A proline in a loop, flanked by a tyrosine and an arginine, marks one edge of this largely helical site. The target is a putative PIN-family toxin of a toxin-antitoxin system from unclassified Elusimicrobiota, possibly a single domain, and the binder is a 69-residue minibinder. Nothing here is measured: every structure and effect is a prediction.

Target sequence: MRIVLDTNVLVSAALYPRRPMGRILLLAADGRLQVFVSPFVLWELERVLARPKIGFEPGKIRETLEALKEVAHVVQPKTKVDVIASHEPDNRILECALAAKADVLVTGDLKDIRPLGRFEGIEILTPREFLYKYFPPT

Starting binder, the initial lead: MLSEEEKREILRDAKRRLRESGNYLLLAKFLKKEALRRFAKNPAYSEDAKEAFHRFVDEMIEELKREEQ

A model of the two together, with the target as the first chain:
């Protein structure tokens, strides 16, 4: 299964060990999921982690980005997307999902991304919805 | 095949790494780059090692879910 995680899911996985976002990365490390990122996602993650509120030291940011590159696949988007007018940078996540040929885009953005529901055959789910649907409790 | 004690040791190490860093990206790298290597140390049983690793990851996820309260 090919998935894209939005930048906020990646940030949450780097910050909150008690939230479900991180379990998705463990499944990826195990090879049950293929996670894809783009240069824009990597750049945006770096910028967010450096913000004063989060305040990762530069070495921790580097280590976190290196770890993401070891677990995920980097793709280069080739198609422009402009379907999200309210927050234009979110179109970069959709471009990543297209380039990845993703089955699912996993997002925490209930305002701008999740309401799309589906985009170009790509299913759009929250982390909790994704885990419930594809990795349910036994 | 790894012993049950060896599996528990890897689980304790993984939990410690997550507690110290708070960072699932770092833990995922550890699982992919180090923990799997320890499970695969007997090449003659590589499919059995993969299956054992899947079960180990499932056990770790369930334990972490109990700690999410």
């Amino acid at each position: 299964m090919r998935i894209v995680l939005d930048t906020n899911v990646l940030v949450s996985a780097a910050l909150y060990p008690r939230r479900p976002m991180g379990r998705i990365l463990l499944l990826a490390a195990d090879g049950r999921l293929q996670v894809f990122v783009s240069p824009f996602v990597l750049w945006e993650l770096e910028r967010v982690l450096a913000r004063p509120k989060i305040g990762f030291e530069p070495g921790k940011i580097r280590e976190t980005l290196e770890a993401l590159k070891e677990v995920a696949h980097v793709v280069q988007p080739k198609t422009k997307v402009d379907v999200i007018a309210s927050h234009e940078p979110d179109n970069r996540i959709l471009e990543c999902a297209l380039a990845a040929k993703a089955d699912v885009l996993v997002t925490g953005d209930l305002k701008d991304i999740r309401p799309l529901g589906r985009f170009e055959g790509i299913e759009i789910l929250t982390p909790r919805e994704f885990l419930y649907k594809y990795f349910p409790p036994t | 095949m790894l012993s049950e004690e060896e599996k528990r040791e890897i689980l304790r190490d993984a939990k410690r790494r997550l507690r110290e860093s708070g960072n699932y990206l770092l833990l995922a790298k550890f699982l992919k780059k180090e923990a799997l290597r320890r499970f695969a140390k007997n090449p003659a049983y590589s499919e059995d090692a993969k299956e054992a690793f899947h079960r180990f990851v499932d056990e770790m996820i369930e334990e972490l879910k109990r700690e999410e309260q």

## Positions 23 and 53

What follows from N to L at position 23 with F to L at position 53? The pair is predicted to be highly deleterious. Binder loop residue N23 hydrogen-bonds to target T64, which leucine cannot do, and helix 3's F53 rests against target D30. The mutant has no reliable placement.

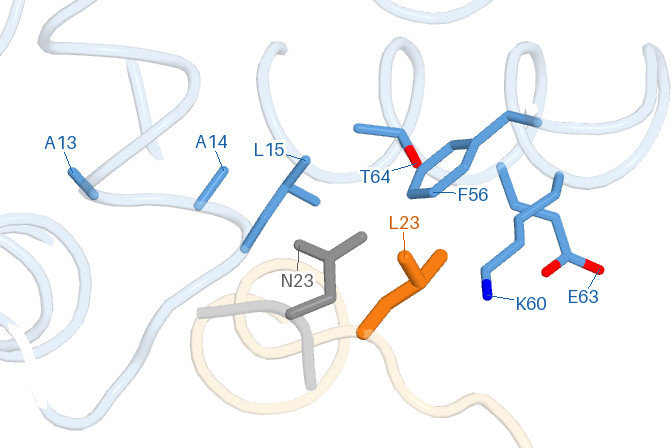
N to L at position 23 near target A14 and T64, with the old side chain gray, the new orange and target residues blue. These views use one predicted model apiece and draw its polar contacts as dashes; only those that persist from model to model count as bonds in the text.

## Positions 18 and 23

How does L to I at position 18 fare with N to D at position 23? It ranks far lower, with no dependable binding geometry. Helix 1's L18 normally touches target P17. Aspartate keeps asparagine's shape but brings charge beside target A14, a possible cause.

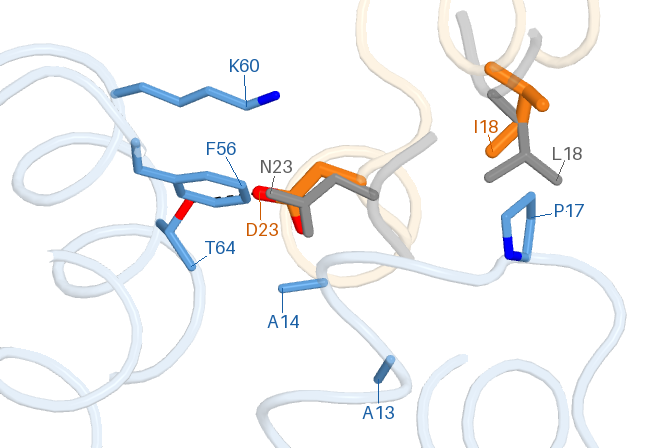
N to D at position 23 and L to I at position 18, with target A14, P17 and T64.

## Positions 25 and 31

What about L to I at position 25 and L to Y at position 31, both in helix 2? They are predicted to be very damaging. Binder I25 still meets target L25, T64 and L68, adding A67. Binder Y31 trades target L26 for D30, perhaps sacrificing useful hydrophobic contact.

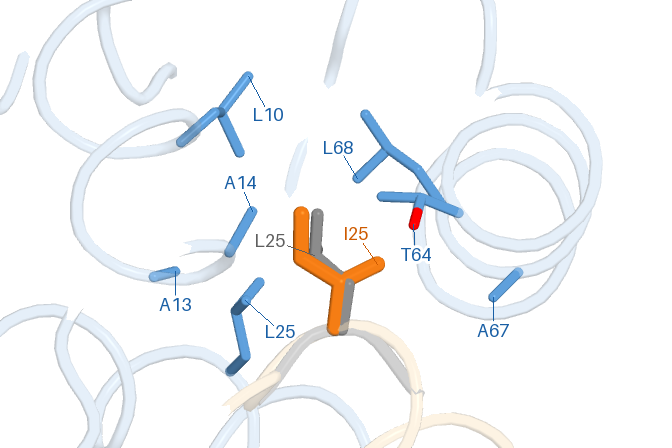
L to I at position 25 among target L25, T64, A67 and L68.

## Positions 18 and 57

Does L to M at position 18 work with V to E at position 57? The mutant ranks much lower. Binder M18 still touches target P17. In helix 3, valine's packing against target L26 and D30 gives way to a carboxylate near D30, suggesting repulsion.

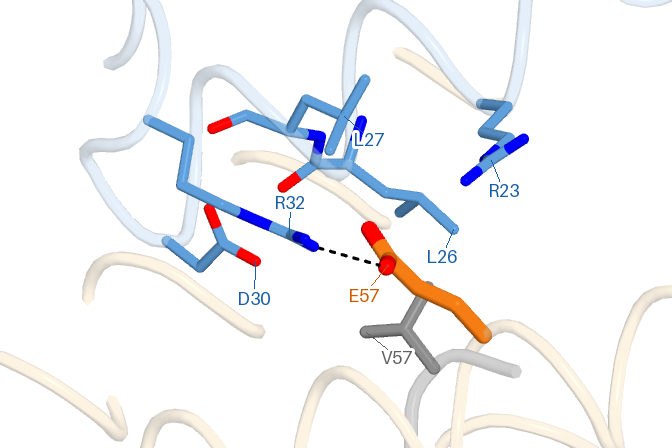
V to E at position 57 near target L26 and D30, with the old binder laid onto the new pose.

## Position 65

What does K to E at position 65 do? It is predicted to be beneficial and becomes the current lead. The helix 3 lysine sits near the like charge of target R23, whereas glutamate forms a salt bridge with it and touches target R19. Replacing repulsion with attraction probably explains the gain.

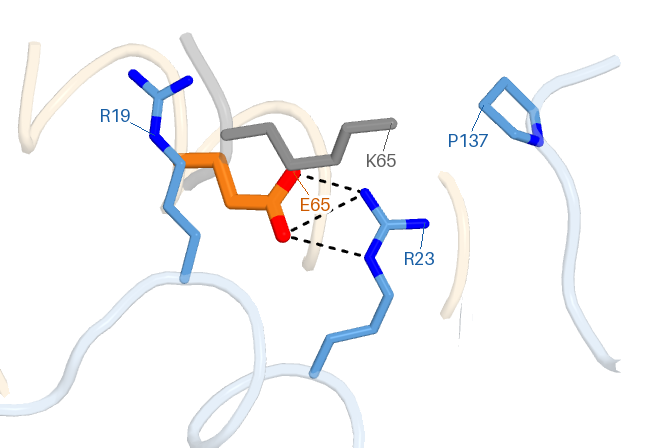
K to E at position 65 with target R19 and R23.

## Positions 28 and 65

How do A to V at position 28 and E to Q at position 65 compare? They rank far below the current lead. Helix 2's V28 meets target L25 and V71 as alanine does, though it may crowd them. Uncharged binder Q65 loses the bridge to target R23.

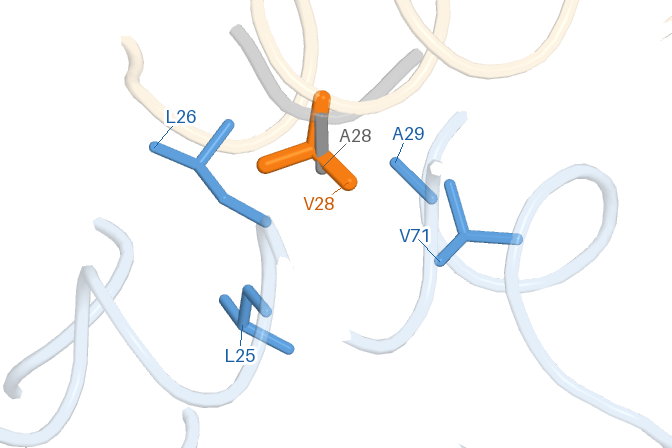
A to V at position 28 beside target L25 and V71.

## Positions 24 and 65

What comes of Y to W at position 24 with E to N at position 65? The predicted effect is strongly deleterious. Helix 2's W24 keeps tyrosine's contacts with target A13, P17, G22 and L26. Binder N65 only grazes target R23, again implicating the lost bridge.

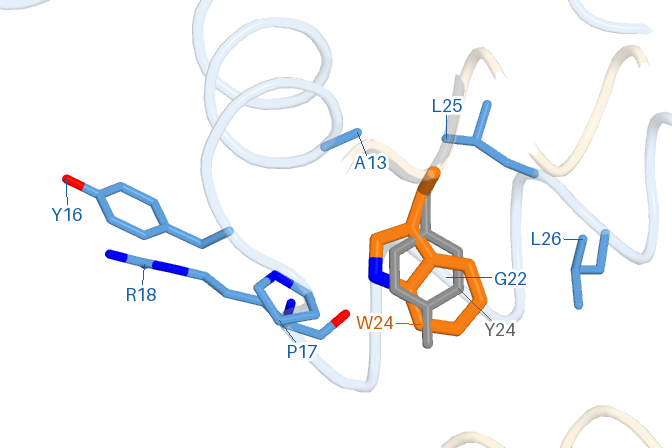
Y to W at position 24 among target A13, P17, G22 and L26.

## Positions 23 and 64

Can N to V at position 23 accompany L to W at position 64? This mutant ranks far lower and finds no convincing placement. Valine cannot supply the side-chain hydrogen bond to target T64. Tryptophan adds bulk where helix 3's L64 just brushes target L26.

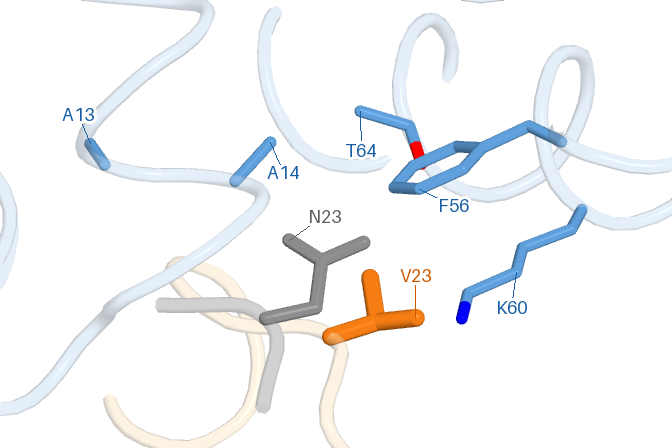
N to V at position 23 near target A14 and T64.

## Positions 24 and 26

What happens with Y to F at position 24 and L to I at position 26? Together they are predicted to be severely damaging. Binder F24 retains the ring's contacts, and helix 2's I26 still touches target E63, so the contacts leave the drop unexplained.

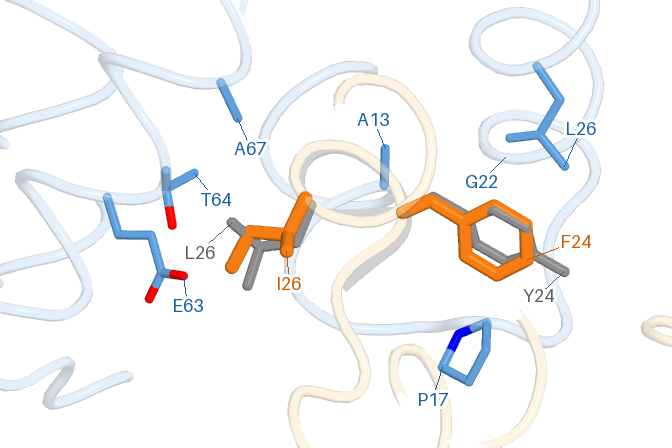
Y to F at position 24 and L to I at position 26, with target P17, G22 and E63.

## Positions 24 and 31

And Y to F at position 24 with L to I at position 31? This ranks lower. The ring's partners are unchanged, but binder I31 keeps only target A29, losing L26. Either that loss or the missing hydroxyl could contribute.

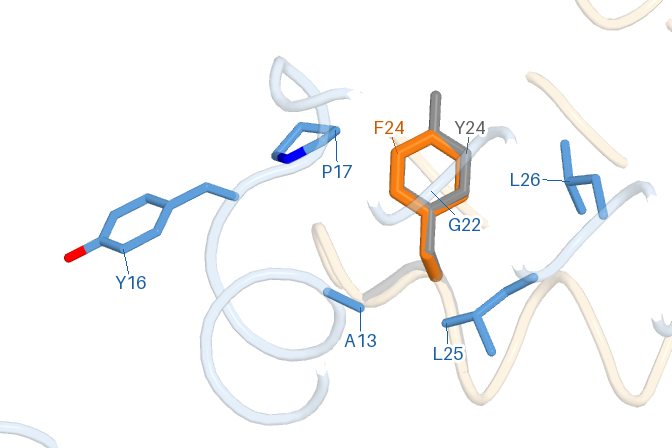
Y to F at position 24 among target A13, P17 and L26.

## Position 31

What is the effect of L to E at position 31? It is predicted to be highly damaging, leaving no trustworthy complex. The leucine covers target L26 and A29, a nonpolar patch that probably cannot compensate for burying a charge.

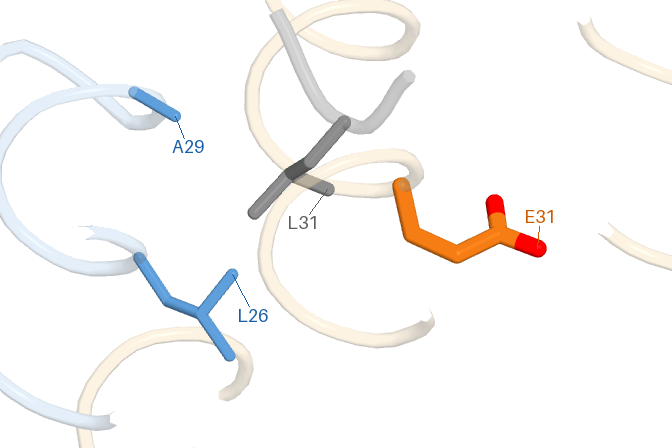
L to E at position 31 near target L26 and A29, with the variant laid onto the earlier design's pose.

## Positions 26 and 32

Where do L to P at position 26 and K to E at position 32 leave the binder? It ranks much lower, without a reliable placement. Proline may distort helix 2. Binder K32, in the same helix, hydrogen-bonds to target E70's backbone, where glutamate would lack a donor and risk repulsion.

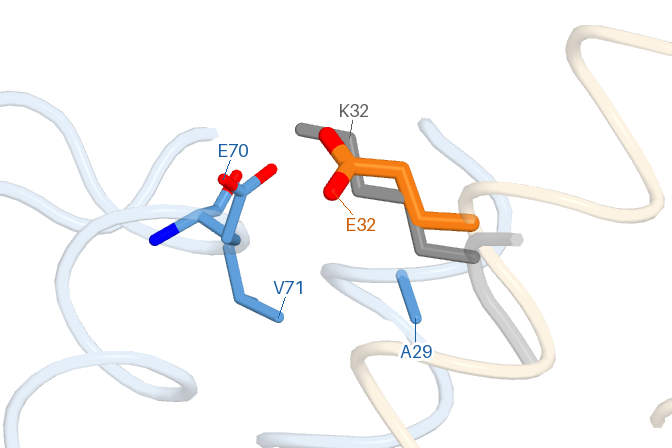
K to E at position 32 near target A29, E70 and V71.

## Positions 33 and 38

What do K to R at position 33 and R to E at position 38 bring? They are predicted to be advantageous, and both enter the current lead. In helix 2, K33 has no stable target contact at this stage, while R33 bridges to target E70. Position 38 has none either way, so the bridge is the likelier, though unisolated, cause.

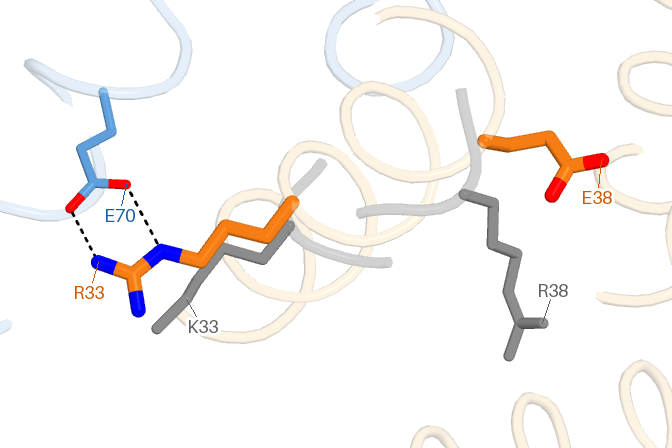
K to R at position 33 and R to E at position 38, with target E70.

## Position 24

How does Y to E at position 24 fare? The edit is predicted to be severely deleterious, with no credible docking. The tyrosine lies against target A13, P17, G22 and L26, a nonpolar surface that a smaller, charged side chain presumably suits poorly.

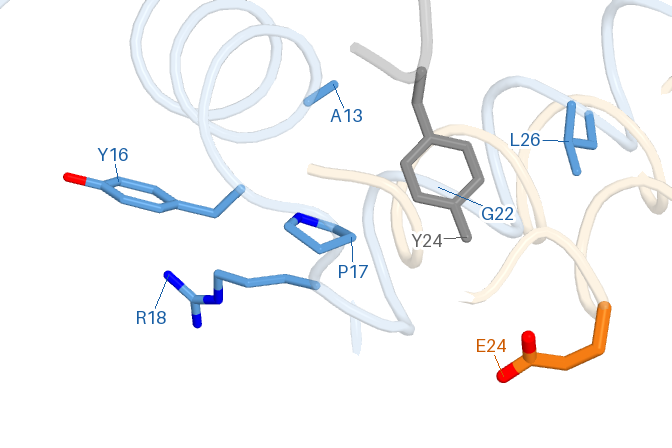
Y to E at position 24 near target A13, P17 and L26, with the variant laid onto the earlier design's pose.

## Positions 26 and 32

What about L to T at position 26 with K to M at position 32? The mutant ranks lower. Binder T26 still touches target E63. Binder M32 lies against target A29, E70 and V71, but may not make up for lysine's lost hydrogen bond.

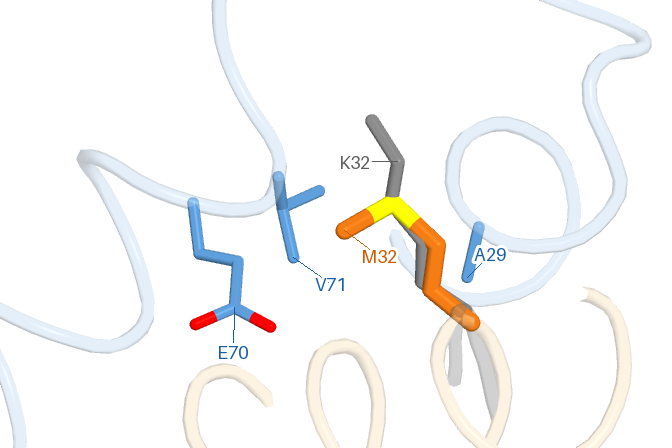
K to M at position 32 beside target A29, E70 and V71.

## Positions 24 and 33

How do Y to F at position 24 and R to Y at position 33 perform? A strongly deleterious effect is predicted. Binder F24 loses target L26, and Y33 offers target E70 a hydrogen bond instead of a salt bridge. Binder K29's bridge to E70 also disappears, so weaker charge pairing may contribute.

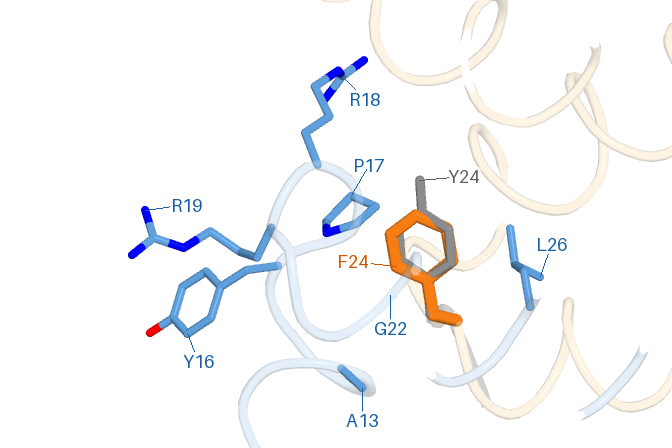
Y to F at position 24 with target A13, P17, G22 and L26.

## Position 29

What does K to A at position 29 change? It is predicted to be neutral and is not kept. This helix 2 position loses its bridge to target E70 but still touches A67 and E70. Binder R33 may supply enough countercharge.

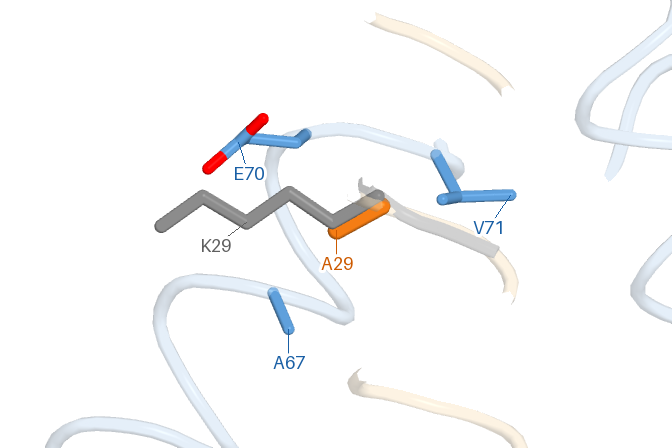
K to A at position 29 beside target A67 and E70.

## Positions 46 and 68

What results from S to I at position 46 and E to L at position 68, both in helix 3? The mutant ranks higher and becomes the current lead. Position 46 has no lasting target contact either way. Binder L68 touches target P17 as glutamate does, plausibly a better nonpolar match, and adds a backbone hydrogen bond to target R18. Neither edit is tested alone.

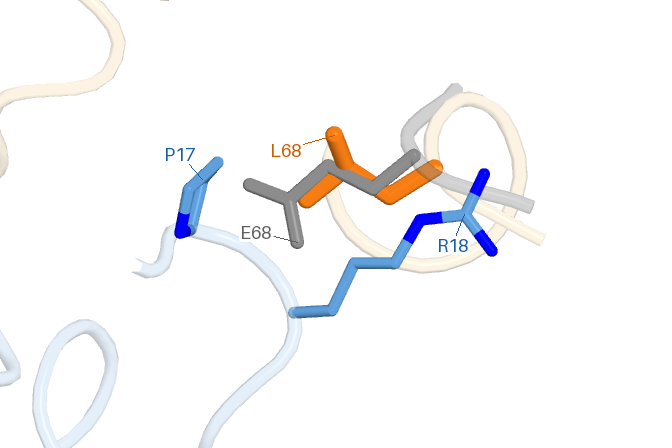
E to L at position 68 with target P17 and R18.

## Positions 29 and 42

How does K to A at position 29 fare with N to A at position 42? The pair is predicted to be tolerated, ranking about level, and is not adopted. Binder A29 keeps lysine's contacts with target A67 and E70, while loop position 42 makes no persistent target contact.

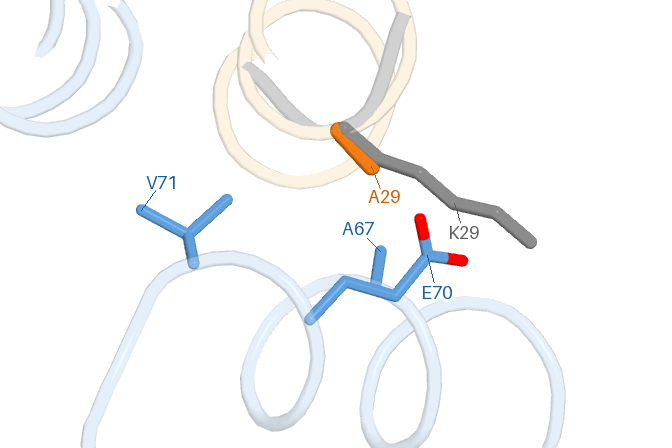
K to A at position 29 near target A67, E70 and V71.

## What the predictions favor

The best design carries E65, R33, E38, I46 and L68. It ranks far above the start and has a confidently predicted interface.

Its sequence: MLSEEEKREILRDAKRRLRESGNYLLLAKFLKREALREFAKNPAYIEDAKEAFHRFVDEMIEELERELQ

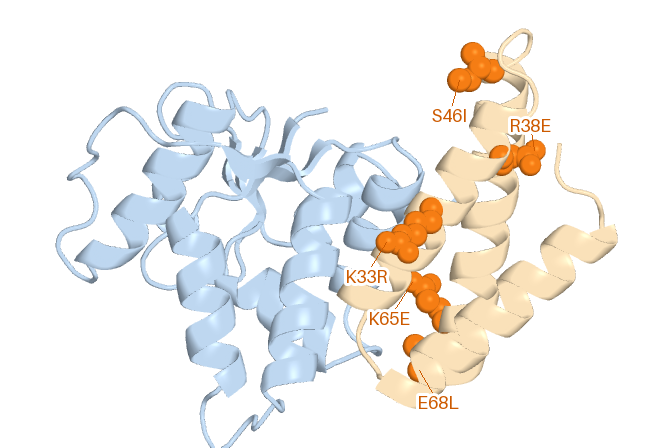
The final complex, with the target pale blue, the binder pale orange and side chains that differ from the start as orange spheres.

The predictions favor a nonpolar center built on binder helix 2: Y24 against target A13, P17, G22 and L26, and L31 over target L26 and A29. Glutamate at either position is by itself very damaging. Binder L25, A28 and V57 complete this surface and seem best retained, although their replacements are tested only in pairs.

Around the center, the predictions favor complementary charges. The clearest case is binder E65 facing target R23. Binder R33 pairs with target E70 and binder D58 with target R32, while binder position 29 can do without its charge. Paired edits also suggest keeping hydrogen bonds from binder N23 to target T64 and from binder K32 to the backbone of target E70, with leucine at binder position 68 beside target P17.

The features to avoid are charge on the nonpolar patch, a positive or neutral side chain at binder position 65 and, less certainly, acids facing target D30 or E70 and proline within helix 2.